# Designing a minibinder against CutA

The target is the divalent-cation tolerance protein CutA from an Elusimicrobiota bacterium: MENRYCVCLITAADKNQANKIAEILVEQRLAACVNIIPQIKSIYRWQEKIEKSEEFLLIAKTRSKLSKDIIRAVKEKHTYSVPEVIFTSIEDGSEEYLDWLGANTLFSSNIAPDKEDKSK

The starting design is a 72-residue minibinder: QPRRRRRSGDGGDDEDESEFAQDFLYSADRALRRRLSREDLREMRGLIIRFLRRRPHSQEAKRLLREVRRLL

This is the structural model for those sequences.
């Protein structure tokens, strides 16, 4: 059975970028909730050297069907040149929470928000 | 999301679940005001049925279920 919900892990370079990404994902209903974990340490090999940096980790709870829209939103608005945006399925969880997650994210694979908007 | 972490054994639990439940119902109602595909309506129906299994006396959820079924 295909999992309907997933966790999206996003790495941001600094606090301002992390906040902007999290706010946009929730405002556009691309995620029901985003946790921001500051001060993670990233260690990786780059051009045959070990690099270390301090970054931010975002944990977004969302629908699996929104993954392409999330990747696009992250790349367009507040991205590294190659942002880390990866997904893992939620196999199980608190039923009431997961239902709330579903009600608070966009339905449909054709996700066009209402016209921008409301009023302005 | 503001949630209590711990509750007394009295109406505190009911109050917090009521607020969480009300947020679900508000969000479901707003989603139904948009144009949803039949596939999305079937998914919404499932969310509401599970909600009613947890809260069988919710008149708001019963109304929403009737609305989803009407749109299908």
């Amino acid at each position: 059975m295909e999992n309907r919900y997933c966790v999206c892990l996003i790495t941001a370079a600094d606090k301002n970028q992390a906040n902007k990404i999290a706010e946009i994902l929730v405002e556009q209903r691309l995620a029901a909730c985003v946790n921001i974990i500051p001060q993670i340490k990233s260690i990786y090999r780059w051009q045959e050297k070990i690099e270390k940096s301090e970054e931010f980790l975002l944990i977004a709870k969302t629908r699996s069907k929104l993954s392409k829209d999330i990747i696009r939103a992250v790349k367009e608005k507040h991205t590294y040149s190659v942002p880390e945006v990866i997904f893992t399925s939620i196999e199980d969880g608190s039923e009431e929470y997961l239902d709330w997650l579903g009600a608070n994210t966009l339905f449909s694979s054709n996700i066009a928000p209402d016209k921008e908007d409301k009023s302005k | 999301q503001p949630r209590r972490r711990r509750r007394s054994g009295d109406g505190g639990d009911d109050e917090d679940e009521s607020e969480f439940a009300q947020d679900f119902l508000y969000s479901a109602d707003r989603a139904l005001r948009r144009r949803l595909s039949r596939e999305d309506l079937r998914e919404m129906r499932g969310l509401i049925i599970r909600f009613l299994r947890r809260r069988p006396h919710s008149q708001e959820a019963k109304r929403l279920l009737r609305e989803v079924r009407r749109l299908l």

The site centers on a target helix carrying acidic E95, E96 and D99, aromatic Y97 and W100, and then G102, A103 and N104. The target loop from F107 to N110 follows, with basic R4, R29, R63 and K65 around the site. The binder faces this surface with two helices.

Every structure and outcome here is computed, and none comes from a binding measurement. Each mutant is made from, and compared with, the current lead, initially the starting design.

## 1. D23R

Binder D23, in helix 1, hydrogen-bonds to target W100. Is D23R predicted to weaken or strengthen binding?

Prediction: It weakens binding greatly. No reliable bound arrangement emerges, perhaps because arginine is too long for a spot that suits a short polar group.

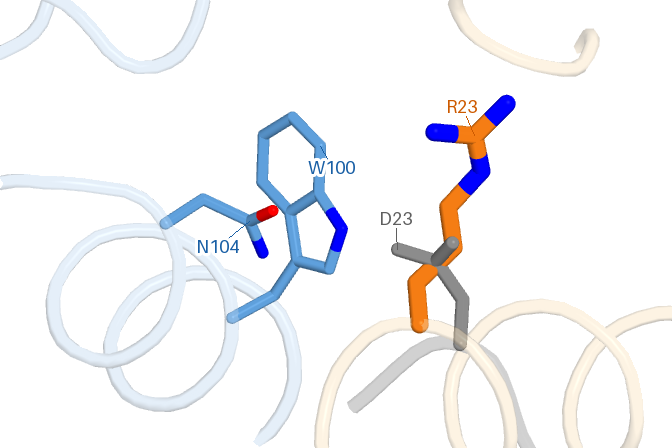
D23R beside target W100 and N104, with the old side chain gray, the new one orange and target residues blue. The close-ups each come from a single predicted structure, whose polar contacts are dashed; the text follows the consensus of the predictions, so the two can differ.

## 2. A31R

Binder A31, in helix 1, rests against target F107. Does A31R leave the modelled affinity intact?

Prediction: No, affinity drops. The arginine touches target F107 and R29 and hydrogen-bonds to the backbone of target A103 and T105. Repulsion from R29 may outweigh these gains, and binder D40 also loses its hydrogen bond to target S108.

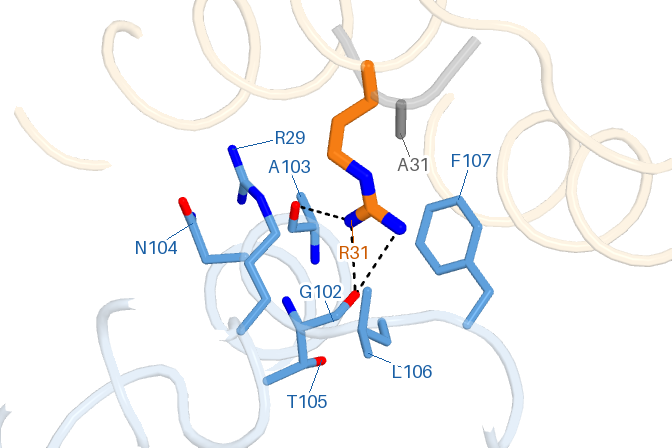
A31R among target R29, A103, T105 and F107.

## 3. R3K and F24R

Binder R3, in a loop, has no consistent partner, while F24 in helix 1 lies against target D99 and A103. Is the mutant with R3K and F24R expected to bind worse than the current lead?

Prediction: Yes, far worse, and its placement is uncertain. Putting charge into a packed position is the likelier cause, though the changes are not tested separately.

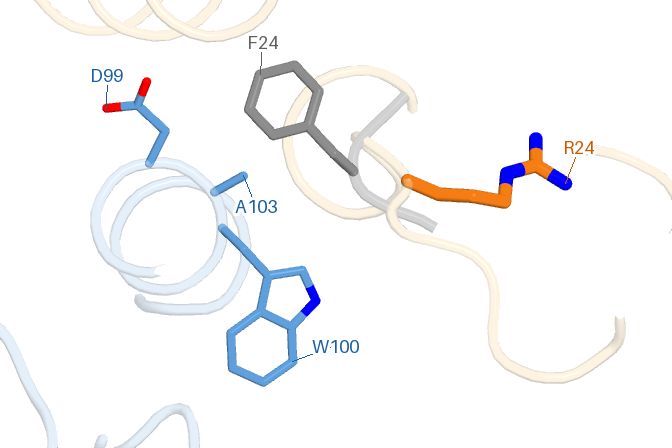
F24R near target D99, W100 and A103, with the mutant overlaid on the earlier design's pose.

## 4. S27R

Binder S27, in helix 1, touches target A103 and hydrogen-bonds to target N104. Does S27R weaken or strengthen predicted binding?

Prediction: It weakens binding. The new contacts cannot be assigned with confidence, but arginine probably needs more room than the target helix leaves here.

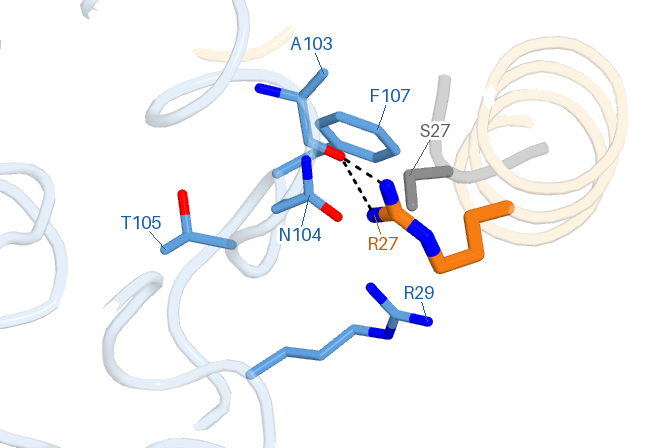
S27R near target R29, A103 and N104.

## 5. D40N and E43I

In binder helix 2, D40 touches target F107 and S108 and hydrogen-bonds to the latter's backbone. Binder E43 touches F107 too and forms salt bridges with target R4 and R63. Do D40N and E43I leave the computed affinity intact?

Prediction: No, affinity drops sharply, leaving no dependable pose. Removing two negative charges beside a basic patch plausibly explains this, although neither change can be singled out.

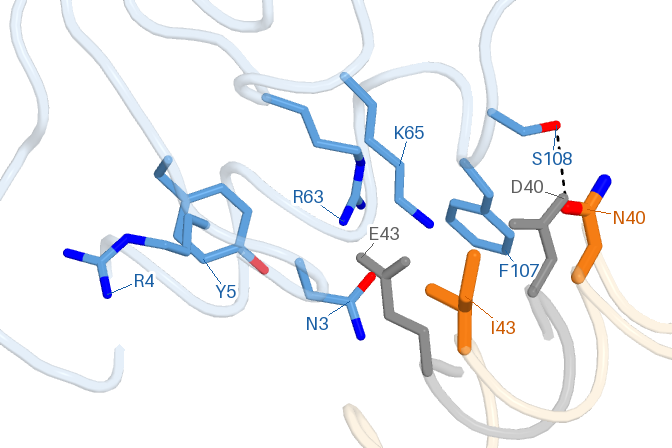
D40N and E43I with target R4, R63, K65, F107 and S108.

## 6. F24L

Binder F24 sits against target D99 and A103. Is the F24L mutant predicted to bind worse than the current lead?

Prediction: No, it is about equivalent, and the change is not kept. Leucine contacts target D99 and W100, while binder D40 replaces E39 as the salt-bridge partner of target K65. A sizable hydrophobic side chain appears sufficient without a ring.

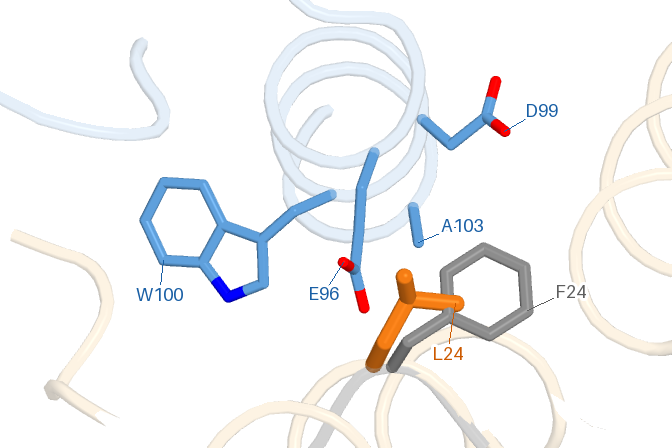
F24L beside target E96, D99, W100 and A103.

## 7. S27T and R55K

Binder S27 meets target A103 and N104, and binder R55, in the loop after helix 2, forms a salt bridge with target E96. Are S27T and R55K expected to weaken or strengthen binding?

Prediction: They weaken it severely, and the complex is poorly defined. Threonine's branch may crowd the target helix, lysine may pair less well with the acid, or both.

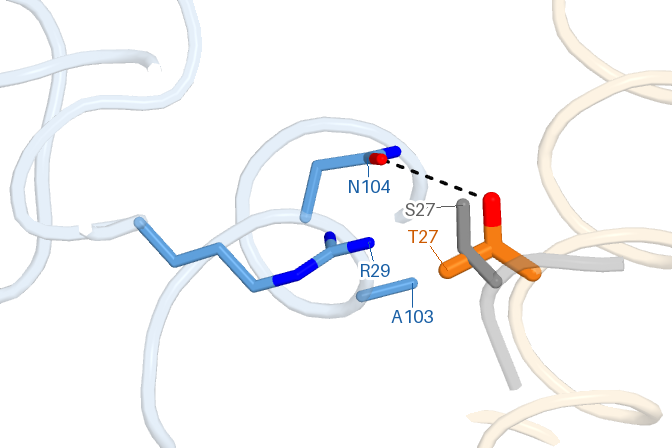
S27T near target R29, A103 and N104.

## 8. E39L and R50K

In binder helix 2, E39 forms a salt bridge with target K65, while R50 forms one with target D99 and leans on target E95. Do E39L and R50K leave predicted affinity intact?

Prediction: No, it falls steeply. The binder finds no convincing position. Disturbing two charge pairs could be responsible, but this mutant does not separate their contributions.

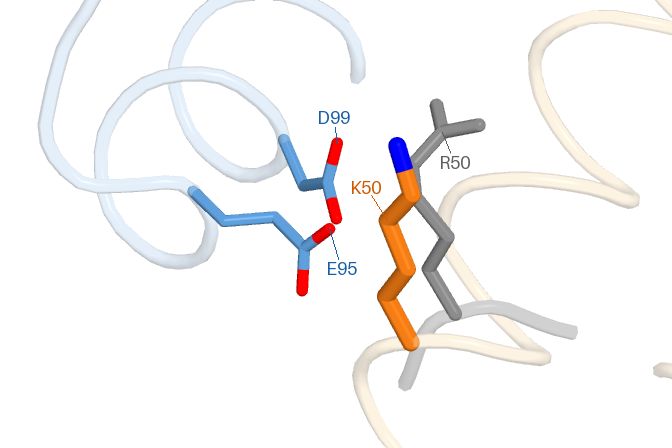
R50K by target E95 and D99, with the mutant superimposed on the earlier design's pose.

## 9. A31F

Binder A31 contacts target F107. Is the A31F mutant modelled as a worse binder than the current lead?

Prediction: Yes, much worse, with no trustworthy bound structure. Since both arginine and phenylalanine do poorly here, limited space is a reasonable inference.

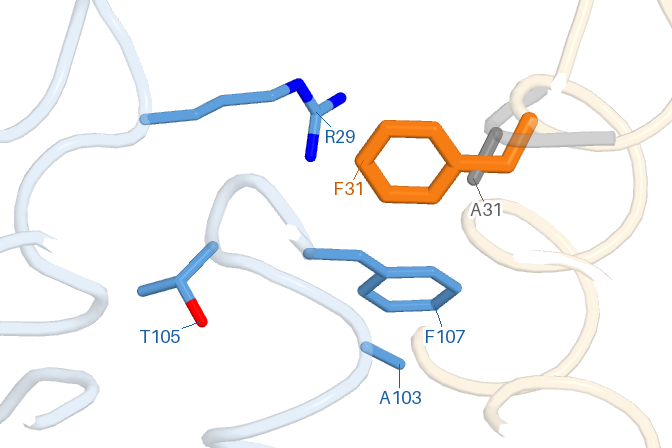
A31F among target R29, A103, T105 and F107.

## 10. L36I

Binder L36, in the loop between the helices, only grazes target F107. Does L36I weaken or strengthen computed binding?

Prediction: It weakens binding greatly, and the pose becomes uncertain. So slight a contact does not explain so large a loss.

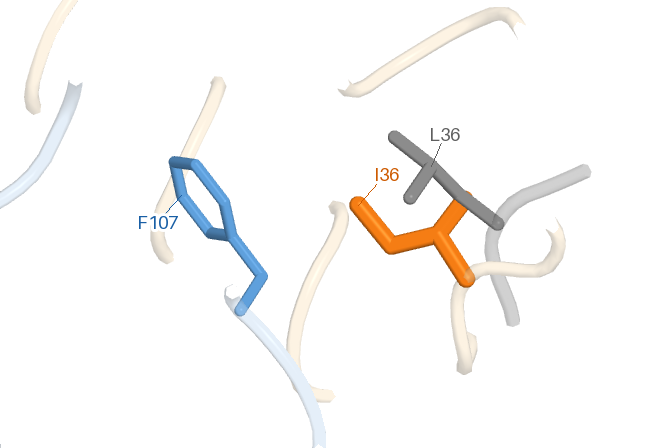
L36I next to target F107.

## 11. R55K

Binder R55 pairs with target E96. Does R55K alone leave the expected affinity intact?

Prediction: No, affinity drops heavily, and the binder cannot be placed reliably. The charge is preserved, so lysine's shorter reach or different hydrogen-bonding geometry may matter. This change could account for mutant 7, leaving the effect of S27T unknown.

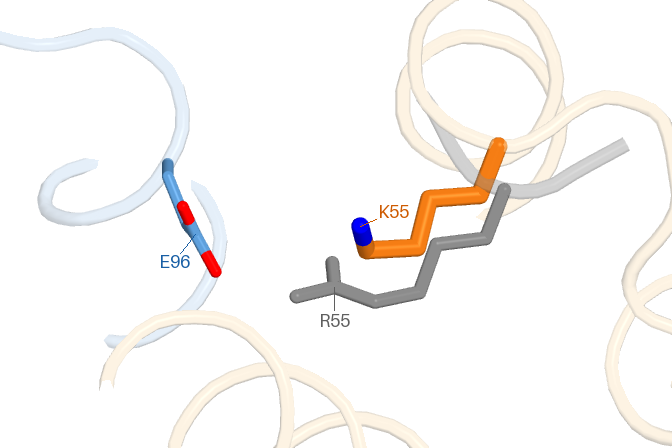
R55K next to target E96.

## 12. F20G

Binder F20, in helix 1, nestles against target E96, Y97 and W100. Is the F20G mutant predicted to bind worse than the current lead?

Prediction: Yes, far worse, with no clear binding mode. Glycine offers no side chain to cover the target's aromatic patch and may also loosen the binder's helix.

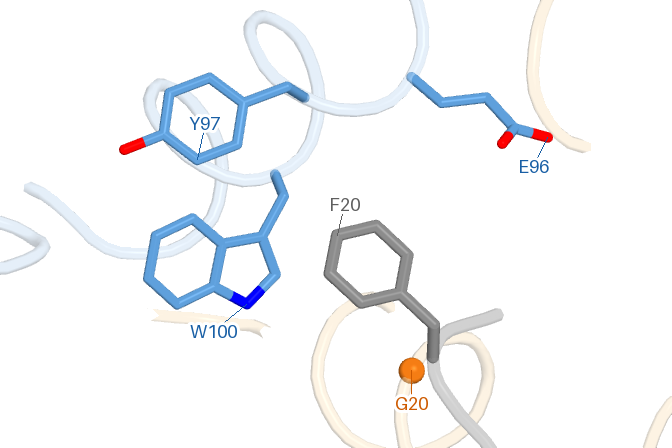
F20G facing target E96, Y97 and W100.

## 13. Q1P and D23S

Binder Q1, at the tip of the N-terminal loop, brushes target Y97, and binder D23 hydrogen-bonds to target W100. Do Q1P and D23S weaken or strengthen modelled binding?

Prediction: They strengthen it, and this mutant becomes the current lead. Proline settles against target Y97, and serine keeps the hydrogen bond. Binder F24 gains contact with target W100, as does binder R30 with target R29. Closer packing around the aromatic patch may explain the gain, but neither change can take the credit alone.

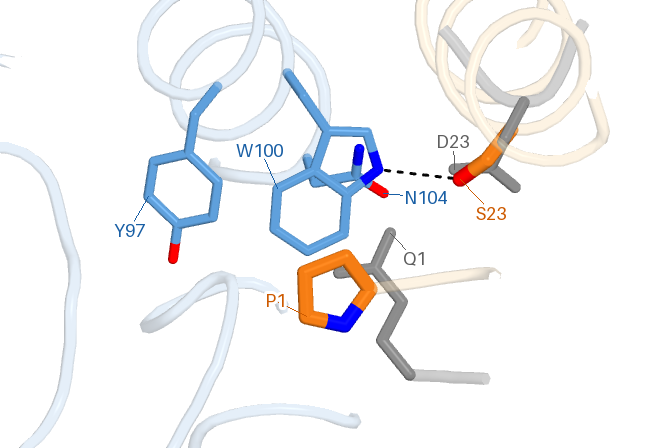
Q1P and D23S with target Y97, W100 and N104.

## 14. S27A

In the current lead, S27 touches target A103 and N104 and hydrogen-bonds to the latter. Does S27A leave predicted affinity unchanged?

Prediction: No, affinity actually increases, and S27A joins Q1P and D23S in the current lead. Alanine touches both target residues without the hydrogen bond. Its small nonpolar surface and preference for helices probably more than repay that loss.

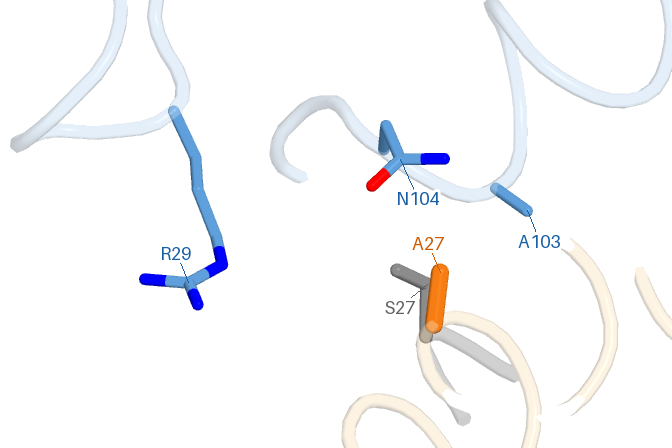
S27A near target R29, A103 and N104.

## 15. L47M

Binder L47, in helix 2, now lies against target D99 and A103. Is the L47M mutant expected to bind worse than the current lead?

Prediction: No, it is better, and L47M is carried forward. Methionine contacts target D99, G102 and F107, suggesting that a flexible, unbranched chain fits the space beside the glycine. The gain comes even though target D99 loses its packing with binder R50 and its salt bridge with binder R54.

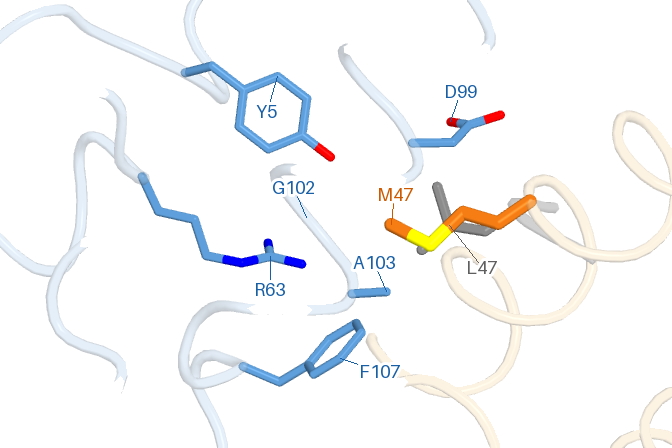
L47M among target D99, G102, A103 and F107.

## 16. A27Y and R54Y

Binder A27 touches target A103 and N104, while R54 in helix 2 forms salt bridges with target E95 and E96. Are A27Y and R54Y predicted to weaken or strengthen binding?

Prediction: They weaken it greatly, and no credible pose remains. Crowding at position 27 and lost charge pairing at position 54 are both plausible causes.

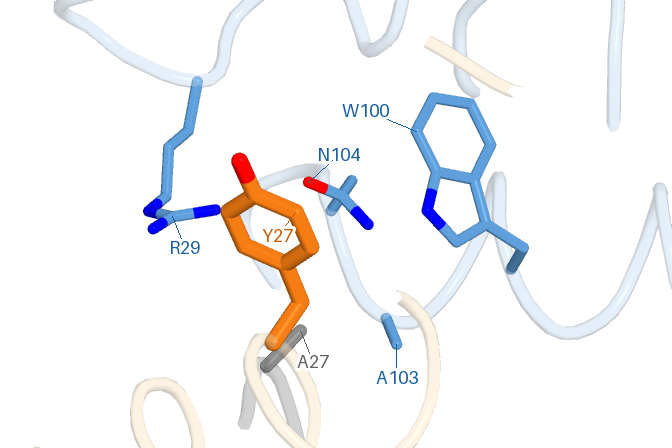
A27Y near target R29, W100, A103 and N104.

## 17. F20L

Binder F20 covers target E96, Y97 and W100. Does F20L leave the computed affinity intact?

Prediction: Yes, affinity is roughly intact, and the current lead keeps F20. Leucine reaches the same target residues. Taken with F20G, this suggests that hydrophobic bulk matters more than aromaticity.

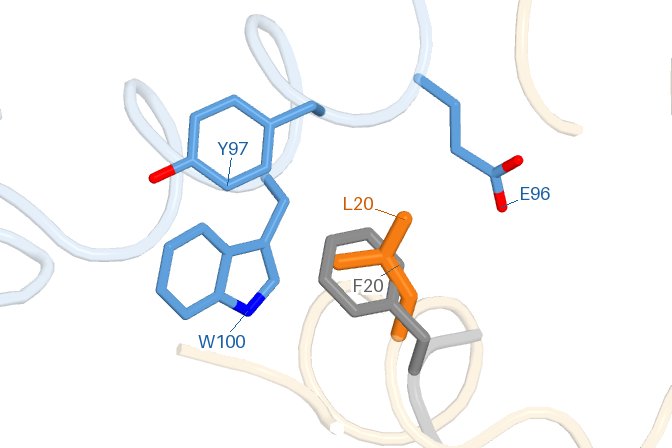
F20L facing target E96, Y97 and W100.

## 18. R55Y

Binder R55 still forms its salt bridge with target E96. Is the R55Y mutant predicted to bind worse than the current lead?

Prediction: No, it is about equivalent, and R55 stays. Tyrosine hydrogen-bonds to target E96, and binder E39 gains a salt bridge with target K65. A long hydrogen-bond donor apparently can serve here without a positive charge.

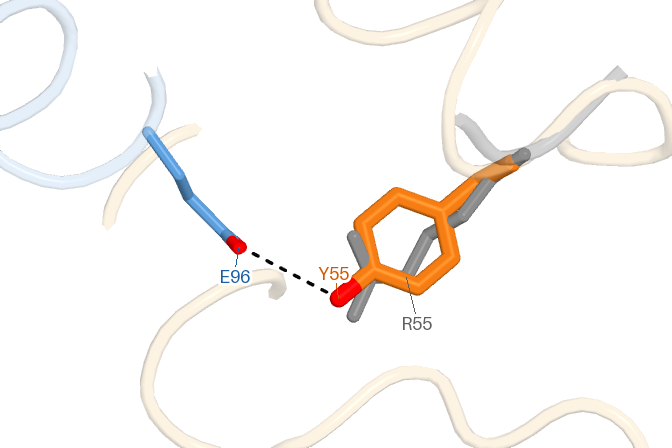
R55Y beside target E96, with the old binder overlaid on the new pose.

## 19. R50K

Binder R50 leans on target E95 and forms a salt bridge with target D99. Does R50K alone weaken or strengthen modelled binding?

Prediction: It weakens binding greatly. Lysine keeps both interactions, so the local contacts do not explain the loss. Elsewhere, binder P1 loses contact with target C33, and binder P2 with target W100.

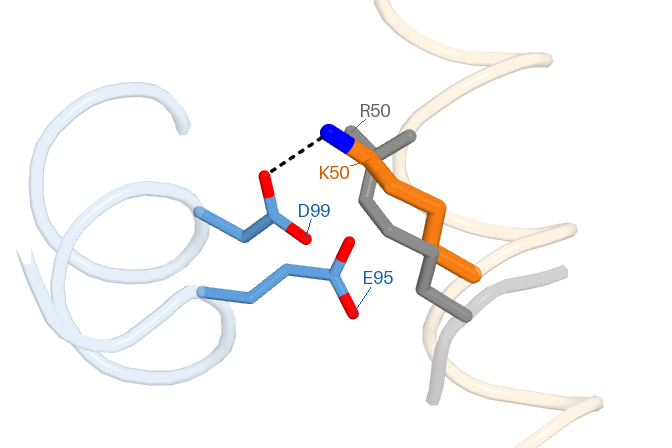
R50K beside target E95 and D99.

## What this target wants from a binder

The best design carries Q1P, D23S, S27A and L47M, and is predicted to bind far better than the start, with a confidently modelled interface: PPRRRRRSGDGGDDEDESEFAQSFLYAADRALRRRLSREDLREMRGMIIRFLRRRPHSQEAKRLLREVRRLL

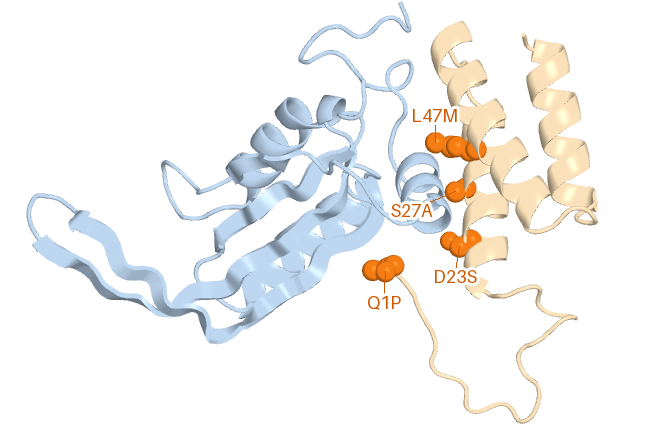
The final complex, with the target pale blue, the binder pale orange and side chains that differ from the start as orange spheres.

Around target Y97 and W100, the predictions favor hydrophobic bulk at binder positions 20 and 24, either phenylalanine or leucine, along with the pairing of P1 and S23. Facing target A103, N104 and F107, they favor small alanines at binder positions 27 and 31. Target F107 is also surrounded by binder L36, D40, E43, M44 and M47, with methionine preferred over leucine at 47. Binder R35, S37 and D40 add hydrogen bonds to the target loop at S109 and N110.

The favored design also matches charges: binder E43 meets target R4 and R63, while binder R50, R54 and R55 meet the acidic patch of target E95, E96 and D99. Tyrosine is tolerated at 55.

The predictions argue against arginine at binder positions 23 and 24, large side chains at 27 and 31, glycine at 20, and removing the acids at 40 and 43 together. Even the conservative changes L36I, R50K and R55K each bring a large predicted loss.